# Side-chain substitutions in a minibinder against ribose 5-phosphate isomerase B

An exposed helix is a difficult surface to bind: its nonpolar side chains must be shielded from water without stranding the polar and charged groups around them. The site examined on ribose 5-phosphate isomerase B posed this problem for a 63-residue helical minibinder. None of the binders was made or assayed, and all structures and binding effects described here are computed predictions.

Target sequence: MPKLFIASDHTGFALKGELVSYVGLLGYEVEDLGAHELDPGDDYPDVVTPCALKVTQTPGSLGIVIGGSGQGEAMCANRVKGARAAIFYGQAQAIGAIDAQGAPSLDGFDIVRLAREHNDANILSLAARFITIEDAREAVRIFIETPFTAEERHVRRIGKF

Starting binder sequence: MSEFIHRLGLTLEEKEQLSDEEFEEWVKFYYKANNDGKPFDEEDFQRQLQEARDIFREQQERR

Structure prediction before any mutation:
């Protein structure tokens, strides 16, 4: 059971509250790194950078960061050495096979599965303005339940980050 | 009551050990922890309790 860290500025504040509830009911330990109050003037790096640091300093942990589009949060988290943030901004149907083995698409969350399976993403950045609460919950569940496959080619490529 | 119902997270195996009454007490404990400083909202709690039961069922089905 991975320990989870979660952070958001004002744009994802309500979604963060829903996700803290959801992952706790799934049975995960979750630490909310802020914002702890709705503050329309807050700046996402002030909570995202500490969240990314916690993830990189806590072996086996995962992080969730939330913003309007999730783009700045992912960029910010990826400035922390050892953080590997991927973005979910909506269901995306593959136009063909999802890997080199020709595997077919399962659903619109394949991009989240691949972030874990191939890229060992340890942070998921969510676009609160572009996704429903239901899709956010499903993306998060898939993210925390999907293992990294640790195939040699993936490990080798990640080692060049 | 099981001593772990006042913990903020339970594994599937731990949830399976709970009576229906103990499960509700665990969800109430978790609800209060997430809503500290707010008046207890019975209607919202019942919504979250039903959601917790659905999540538990789904976890059992996926195993």
């Amino acid at each position: 059971m991975p320990k989870l860290f979660i952070a958001s500025d004002h744009t994802g504040f309500a979604l963060k509250g829903e996700l803290v509830s959801y992952v706790g009911l799934l049975g995960y330990e979750v630490e909310d790194l802020g914002a702890h109050e709705l503050d329309p003037g807050d700046d996402y790096p002030d909570v995202v950078t500490p969240c990314a640091l916690k993830v990189t300093q806590t072996p086996g942990s995962l992080g969730i960061v939330i913003g309007g589009s999730g783009q700045g949060e992912a960029m910010c988290a990826n400035r922390v050495k050892g953080a590997r943030a991927a973005i979910f901004y909506g269901q995306a149907q593959a136009i063909g096979a999802i890997d080199a083995q020709g595997a077919p698409s399962l659903d619109g969350f394949d991009i989240v599965r691949l972030a874990r399976e191939h890229n060992d993403a340890n942070i998921l950045s969510l676009a609160a303005r572009f996704i429903t609460i239901e899709d956010a919950r499903e993306a998060v569940r898939i993210f925390i339940e999907t293992p990294f496959t640790a195939e040699e080619r993936h490990v080798r490529r990640i080692g060049k980050f | 009551m099981s001593e772990f119902i006042h913990r903020l997270g339970l594994t599937l195996e731990e949830k399976e050990q709970l009576s229906d009454e103990e499960f509700e007490e665990w969800v109430k404990f978790y609800y209060k922890a997430n809503n500290d400083g707010k008046p207890f909202d019975e209607e919202d709690f019942q919504r979250q309790l039903q959601e917790a039961r659905d999540i538990f069922r789904e976890q059992q089905e996926r195993r």

In the starting model, binder residues W26, Y30, Q48, A52 and I55 gathered around target L25. Binder K15 and Q59 hydrogen-bonded to the target backbone, while binder E51 and R62 formed salt bridges with target R137 and E145, respectively. Each candidate carried one substitution and was compared with the working design, the best variant up to that point.

## Binder helix 2 and the surface around target S21

The binder substitution N34G was computed to be unfavorable. N34 had only grazed target V20 and S21, and the glycine candidate could not be placed reliably on the target. Such marginal contacts did not explain the penalty, and asparagine was retained.

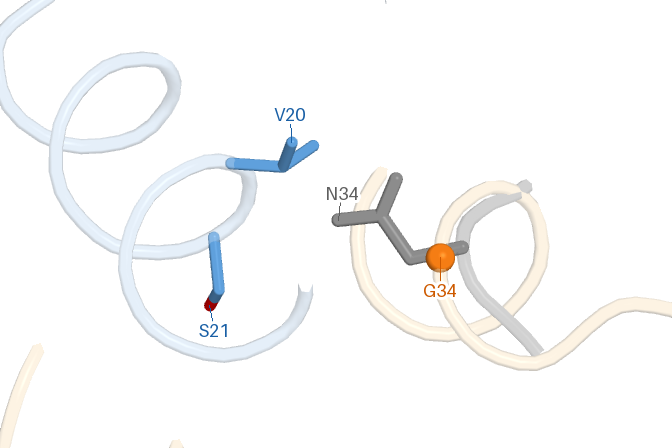
N34G near target V20 and S21, with the candidate overlaid on the earlier pose; in the close-ups, the old side chain is gray, the new one orange and target residues blue. In every panel, a dashed line is a polar contact in that particular model; only those that persist from model to model count as bonds in the text.

Y30A was predicted to destabilize the complex. The binder tyrosine had hydrogen-bonded to the backbone of target V20 and rested against S21, G24 and L25. No dependable binding geometry emerged with alanine, whose methyl group was probably too small to cover this surface.

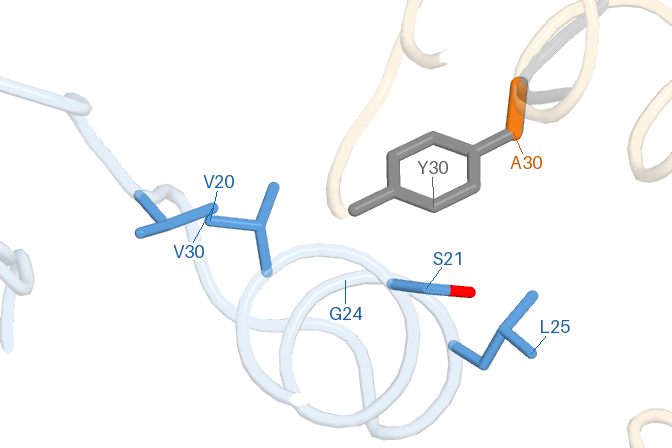
Y30A overlaid on the earlier pose, with target V20, S21, G24 and L25.

At the same position, Y30I was computed to be favorable and entered the working design. Isoleucine gave up the hydrogen bond to target V20 and made only light contact with G24 and L25, so the contacts alone did not account for the gain. Together with the alanine result, this suggested that the position needed some nonpolar bulk but could do without the ring and hydroxyl.

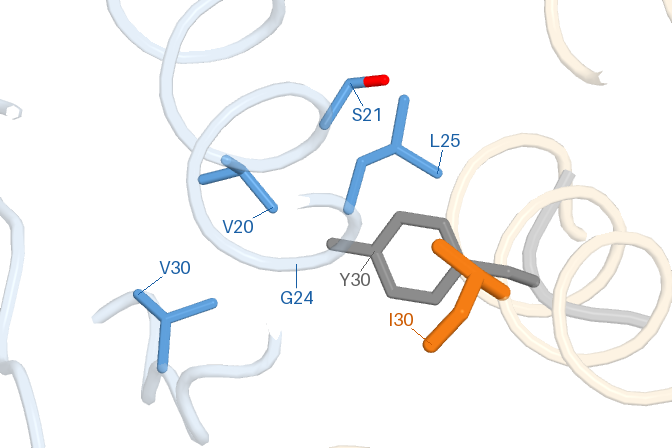
Y30I beside target V20, S21, G24 and L25.

## The target leucine patch and its borders

I55L, in binder helix 3, was predicted to destabilize the complex strongly. I55 had lain against target Y22, L25 and L26, whereas the leucine candidate had no well-defined bound position. Because the two residues are isomers, the result pointed to a requirement for shape as well as hydrophobicity.

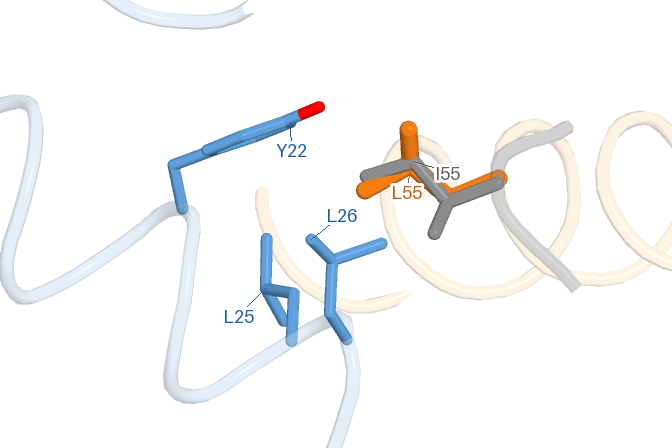
I55L with target Y22, L25 and L26.

The N34A candidate was computed to be highly unfavorable. Its placement was uncertain, and the slight contact of binder N34 with target V20 and S21 offered little explanation. Alanine usually suits a helix, so helix propensity alone was unlikely to govern this position.

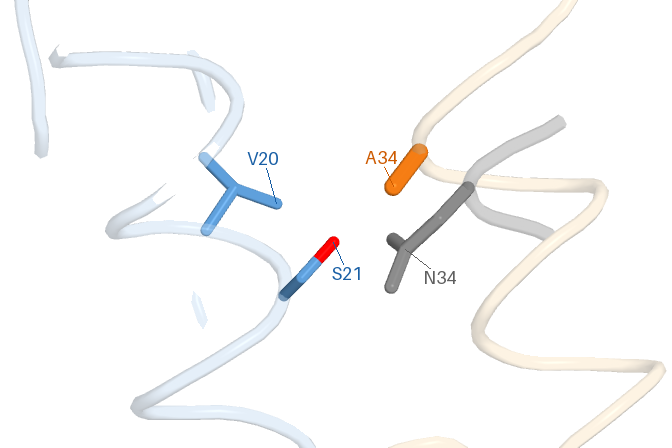
N34A beside target V20 and S21.

A large destabilization was predicted for W26E in binder helix 2. The tryptophan had covered target L25 and G27 in the working design, and no reliable complex was obtained with glutamate. Replacing a broad aromatic ring with a carboxylate probably removed nonpolar packing and put a charge where it was costly to shed water.

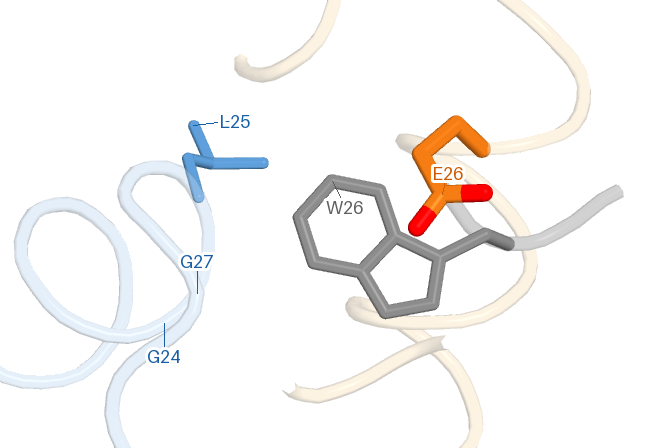
W26E with target G24, L25 and G27.

R62P, near the end of binder helix 3, was computed to be strongly unfavorable. The arginine had formed a salt bridge with target E145 and lain against target R141 despite their like charges. The proline candidate could not be positioned with confidence. Proline offers neither the charge nor the reach of arginine, and it may also have disturbed the helix.

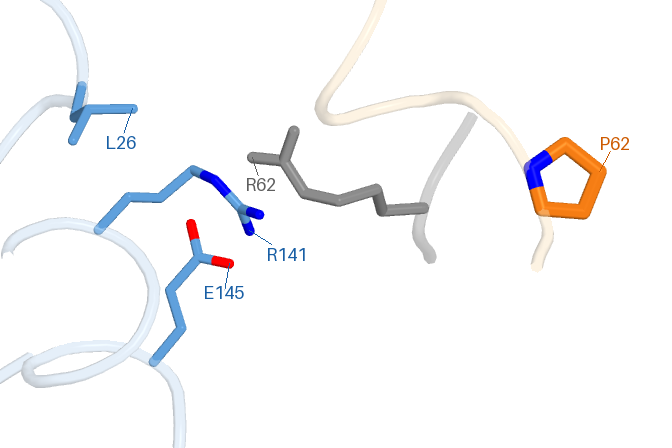
R62P superimposed on the earlier pose, with target L26, R141 and E145.

With I30 now in the binder, N34G was computed to be roughly neutral. Glycine brushed target G17 as well as V20 and S21. Elsewhere, binder V27 gained packing against target L25, and binder I30 against target S21 and G24, while binder T11, Q59 and R62 lost their packing against target M1, L26 and R141, respectively. These changes may have offset one another, and the substitution was not carried forward.

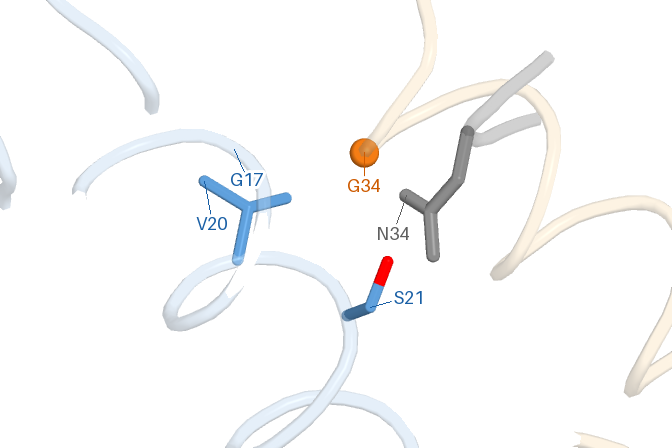
N34G with target G17, V20 and S21.

Introducing I55Y was predicted to destabilize the complex severely. The fit of isoleucine against target Y22, L25 and L26 gave way to an uncertain arrangement. As with leucine, the likely difficulty was shape, since a long aromatic side chain would not easily occupy the space of a compact, β-branched one.

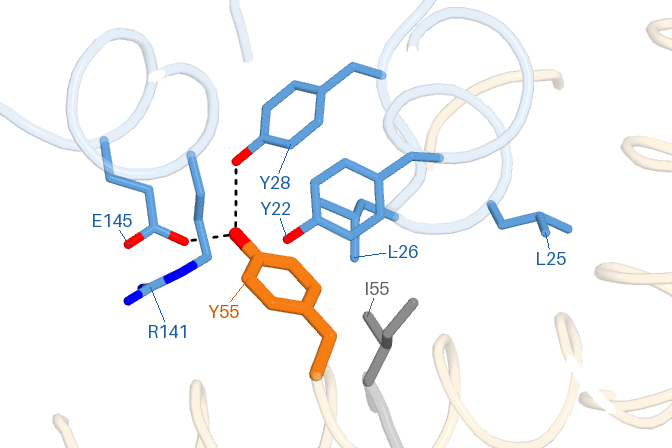
I55Y among target Y22, L25, L26, Y28, R141 and E145.

## Binder helix 3 and the charged flank

The charge reversal E51R was computed to be very unfavorable. Binder E51 had paired with target R137 and also leaned on target L25. The candidate gave no trustworthy model of the complex, plausibly because an attraction to R137 had become a repulsion.

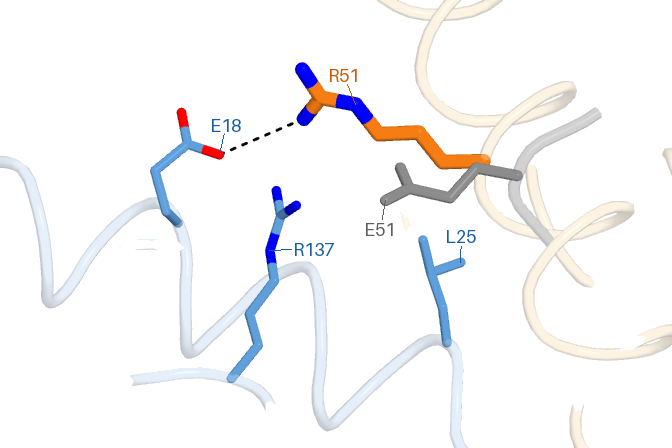
E51R with target E18, L25 and R137.

For R62N, the prediction was a large loss of complex stability, and the bound geometry was unresolved. Asparagine is polar but short and neutral, so it was unlikely to reproduce either the salt bridge to target E145 or the packing against target R141. This suggested that the proline result involved more than backbone disruption.

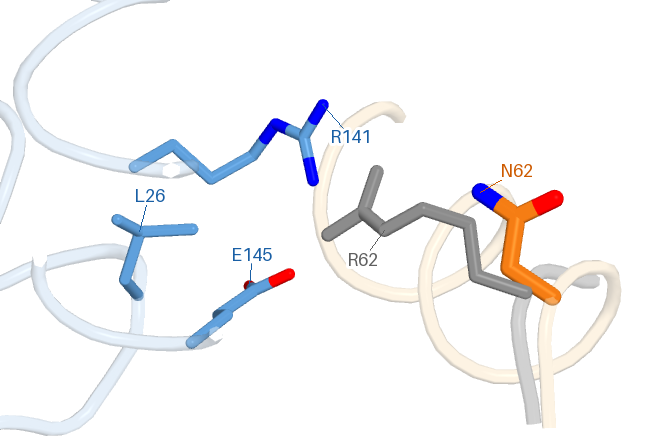
R62N overlaid on the earlier pose, near target L26, R141 and E145.

R62Y was also computed to be highly unfavorable. Tyrosine is large enough in principle to stack against target R141, yet the candidate found no convincing position. All three replacements of binder R62 removed its positive charge, making loss of the pairing with target E145 the simplest shared explanation.

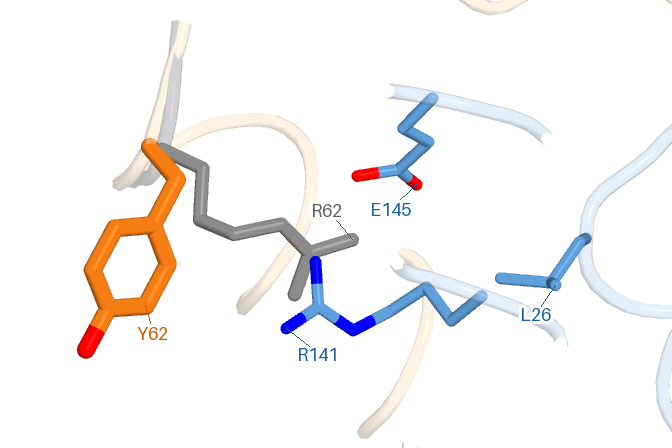
R62Y overlaid on the earlier pose, near target L26, R141 and E145.

E51K was predicted to destabilize the complex greatly, and it left the binder's placement in doubt. The methylene groups of lysine might have replaced the glutamate's contact with target L25, but its amine could not pair with target R137. The agreement with E51R implicated charge, although no neutral residue was examined to separate lost attraction from added repulsion.

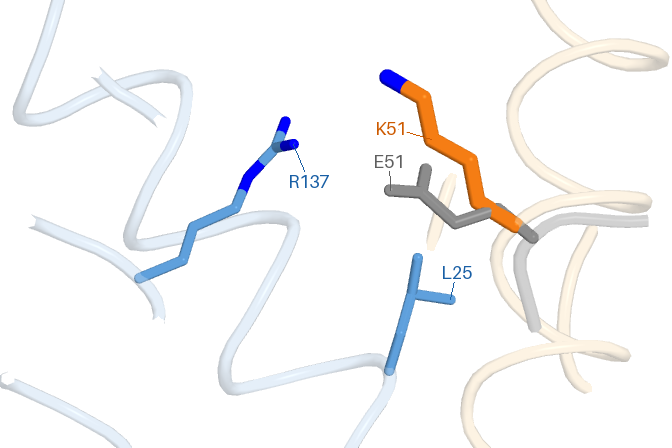
E51K beside target L25 and R137.

## The binder loops and the central target helix

L8I, in a binder loop, was computed to be unfavorable. Leucine had skimmed target G24, G27, Y28 and E29, and isoleucine kept these light contacts except that with G27. Moving the branch closer to the backbone may have worsened the fit of the loop, though the contacts gave only weak evidence for this.

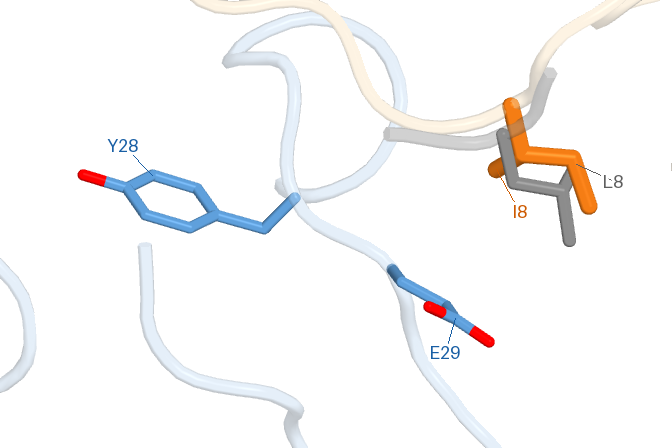
L8I next to target Y28 and E29.

Q48I, in binder helix 3, was predicted to be strongly destabilizing. Glutamine had hydrogen-bonded to target S21 while lying against L25, and no reliable geometry was found for its replacement. Isoleucine is shorter and has no polar side-chain group, and its added hydrophobicity apparently could not compensate.

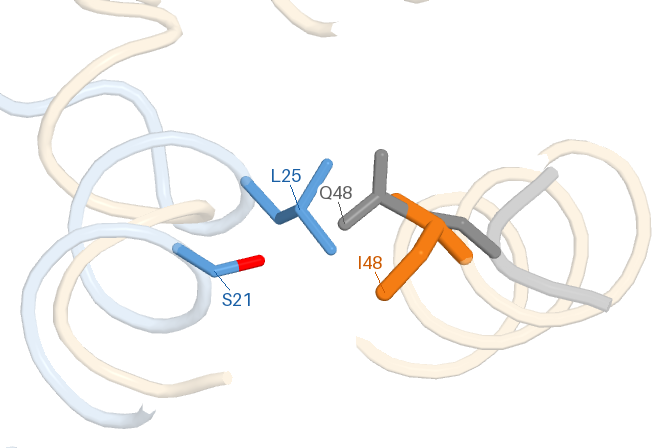
Q48I superimposed on the earlier pose, with target S21 and L25.

The binder loop substitution D36L was predicted to stabilize the complex and joined Y30I in the working design. Neither aspartate nor leucine made a persistent contact with the target, so direct interactions did not explain the gain. A change in the loop's conformational preferences or the removal of a negative charge may have contributed.

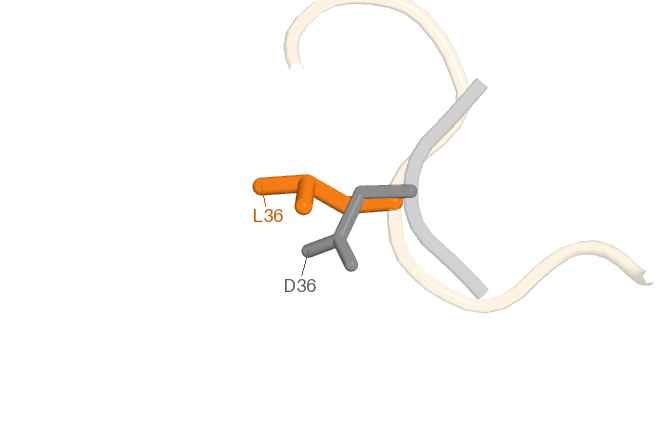
D36L, with no target residue near enough to be drawn.

In the binder carrying both I30 and L36, N34G was computed to be favorable and was carried forward. Where asparagine had grazed target V20 and S21, glycine also lightly touched G17 and E18. Binder L8, V27 and I30 gained packing against target V30, L25 and S21, respectively. Binder T11 and Q59 lost packing against target M1 and L26, and binder R62 no longer sat close to the like charge of target R141.

Removing the side chain may have let helix 2 settle closer to the target, which would also fit the poor prediction for alanine. Any such benefit depended on context, however: N34G was computed to be unfavorable in the starting design, neutral after Y30I and favorable only once D36L was also present.

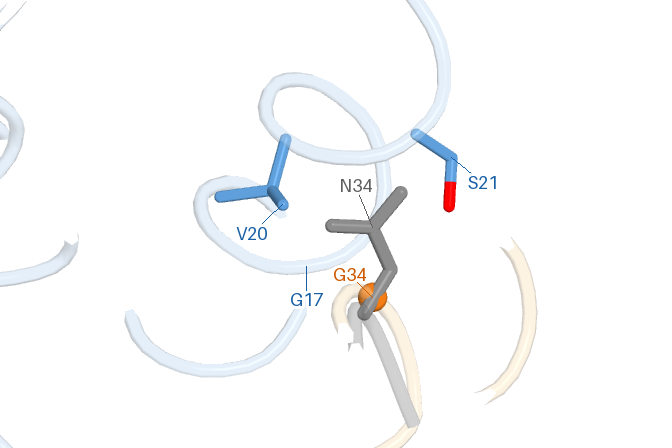
N34G with target G17, V20 and S21, the earlier binder overlaid on the new pose.

L36T was predicted to destabilize the complex. In the working design, which now contained G34, binder L36 rested against target H36, whereas threonine made only glancing contact with target F13 and H36. The shorter, more polar side chain probably covered the histidine ring less well.

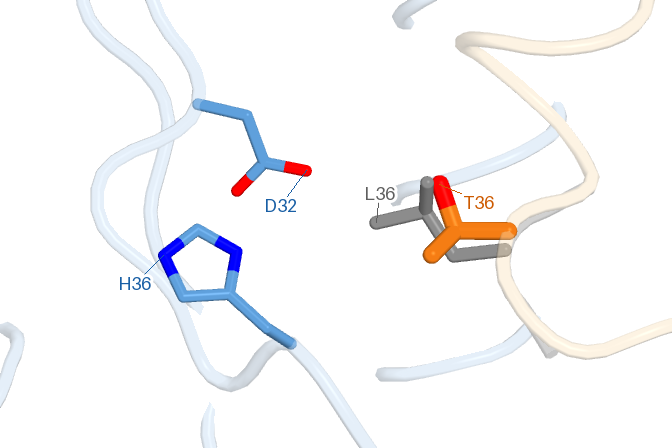
L36T near target D32 and H36.

The I55E candidate was computed to be strongly unfavorable. Binder I55 had remained against target L25 and L26, and the glutamate variant could not be placed reliably. A carboxylate was presumably ill suited to these leucines, and glutamate, like leucine and tyrosine, lacks the β-branch of isoleucine.

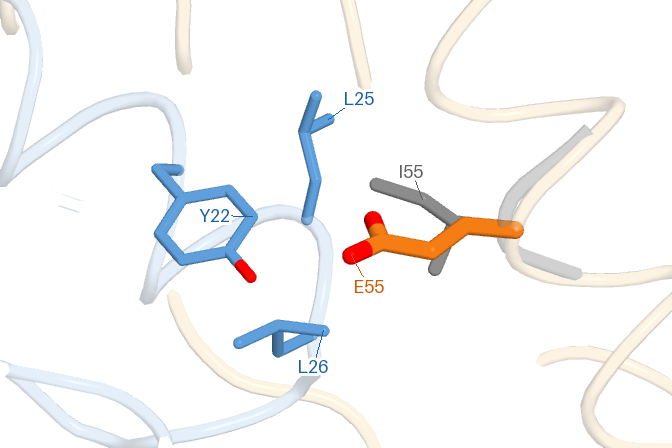
I55E overlaid on the earlier pose, with target Y22, L25 and L26.

## The assembled interface

The best design combined Y30I, N34G and D36L. Its binding was computed to be far more favorable than that of the starting design, and its interface was modelled with confidence.

Final binder sequence: MSEFIHRLGLTLEEKEQLSDEEFEEWVKFIYKAGNLGKPFDEEDFQRQLQEARDIFREQQERR

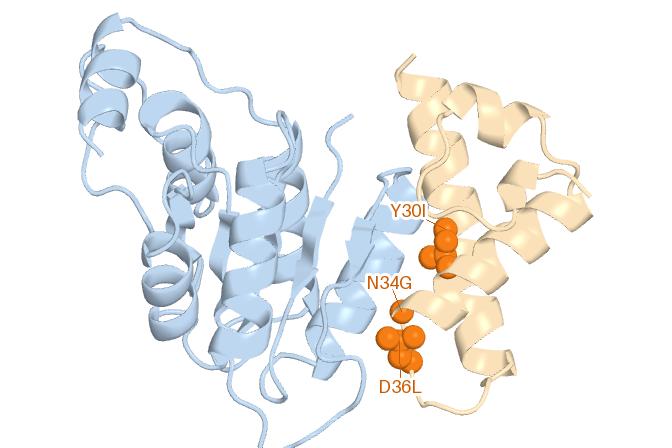
The whole final complex, with the target in pale blue, the binder in pale orange and side chains that differ from the start as orange spheres.

The predictions favored a binder that enclosed target L25, here with W26, V27, I30, Q48, A52 and I55. Among the residues compared, binder position 55 needed isoleucine, position 30 preferred isoleucine to tyrosine or alanine, and position 26 preferred an aromatic ring to an acid. Around this core, the models favored glutamine at binder position 48 to hydrogen-bond with target S21 and glutamate at 51 to pair with target R137. Arginine was preferred at binder position 62, although it was not among the contacts of the final model. Binder L10, K15 and Q59 hydrogen-bonded to the target backbone but were not varied.

At the periphery, the predictions favored leucine at binder positions 8 and 36, and glycine at 34 only with I30 and L36 in place. They argued against acidic residues at binder positions 26 and 55, positive charge at 51, alanine at 34, and treating leucine and isoleucine as interchangeable.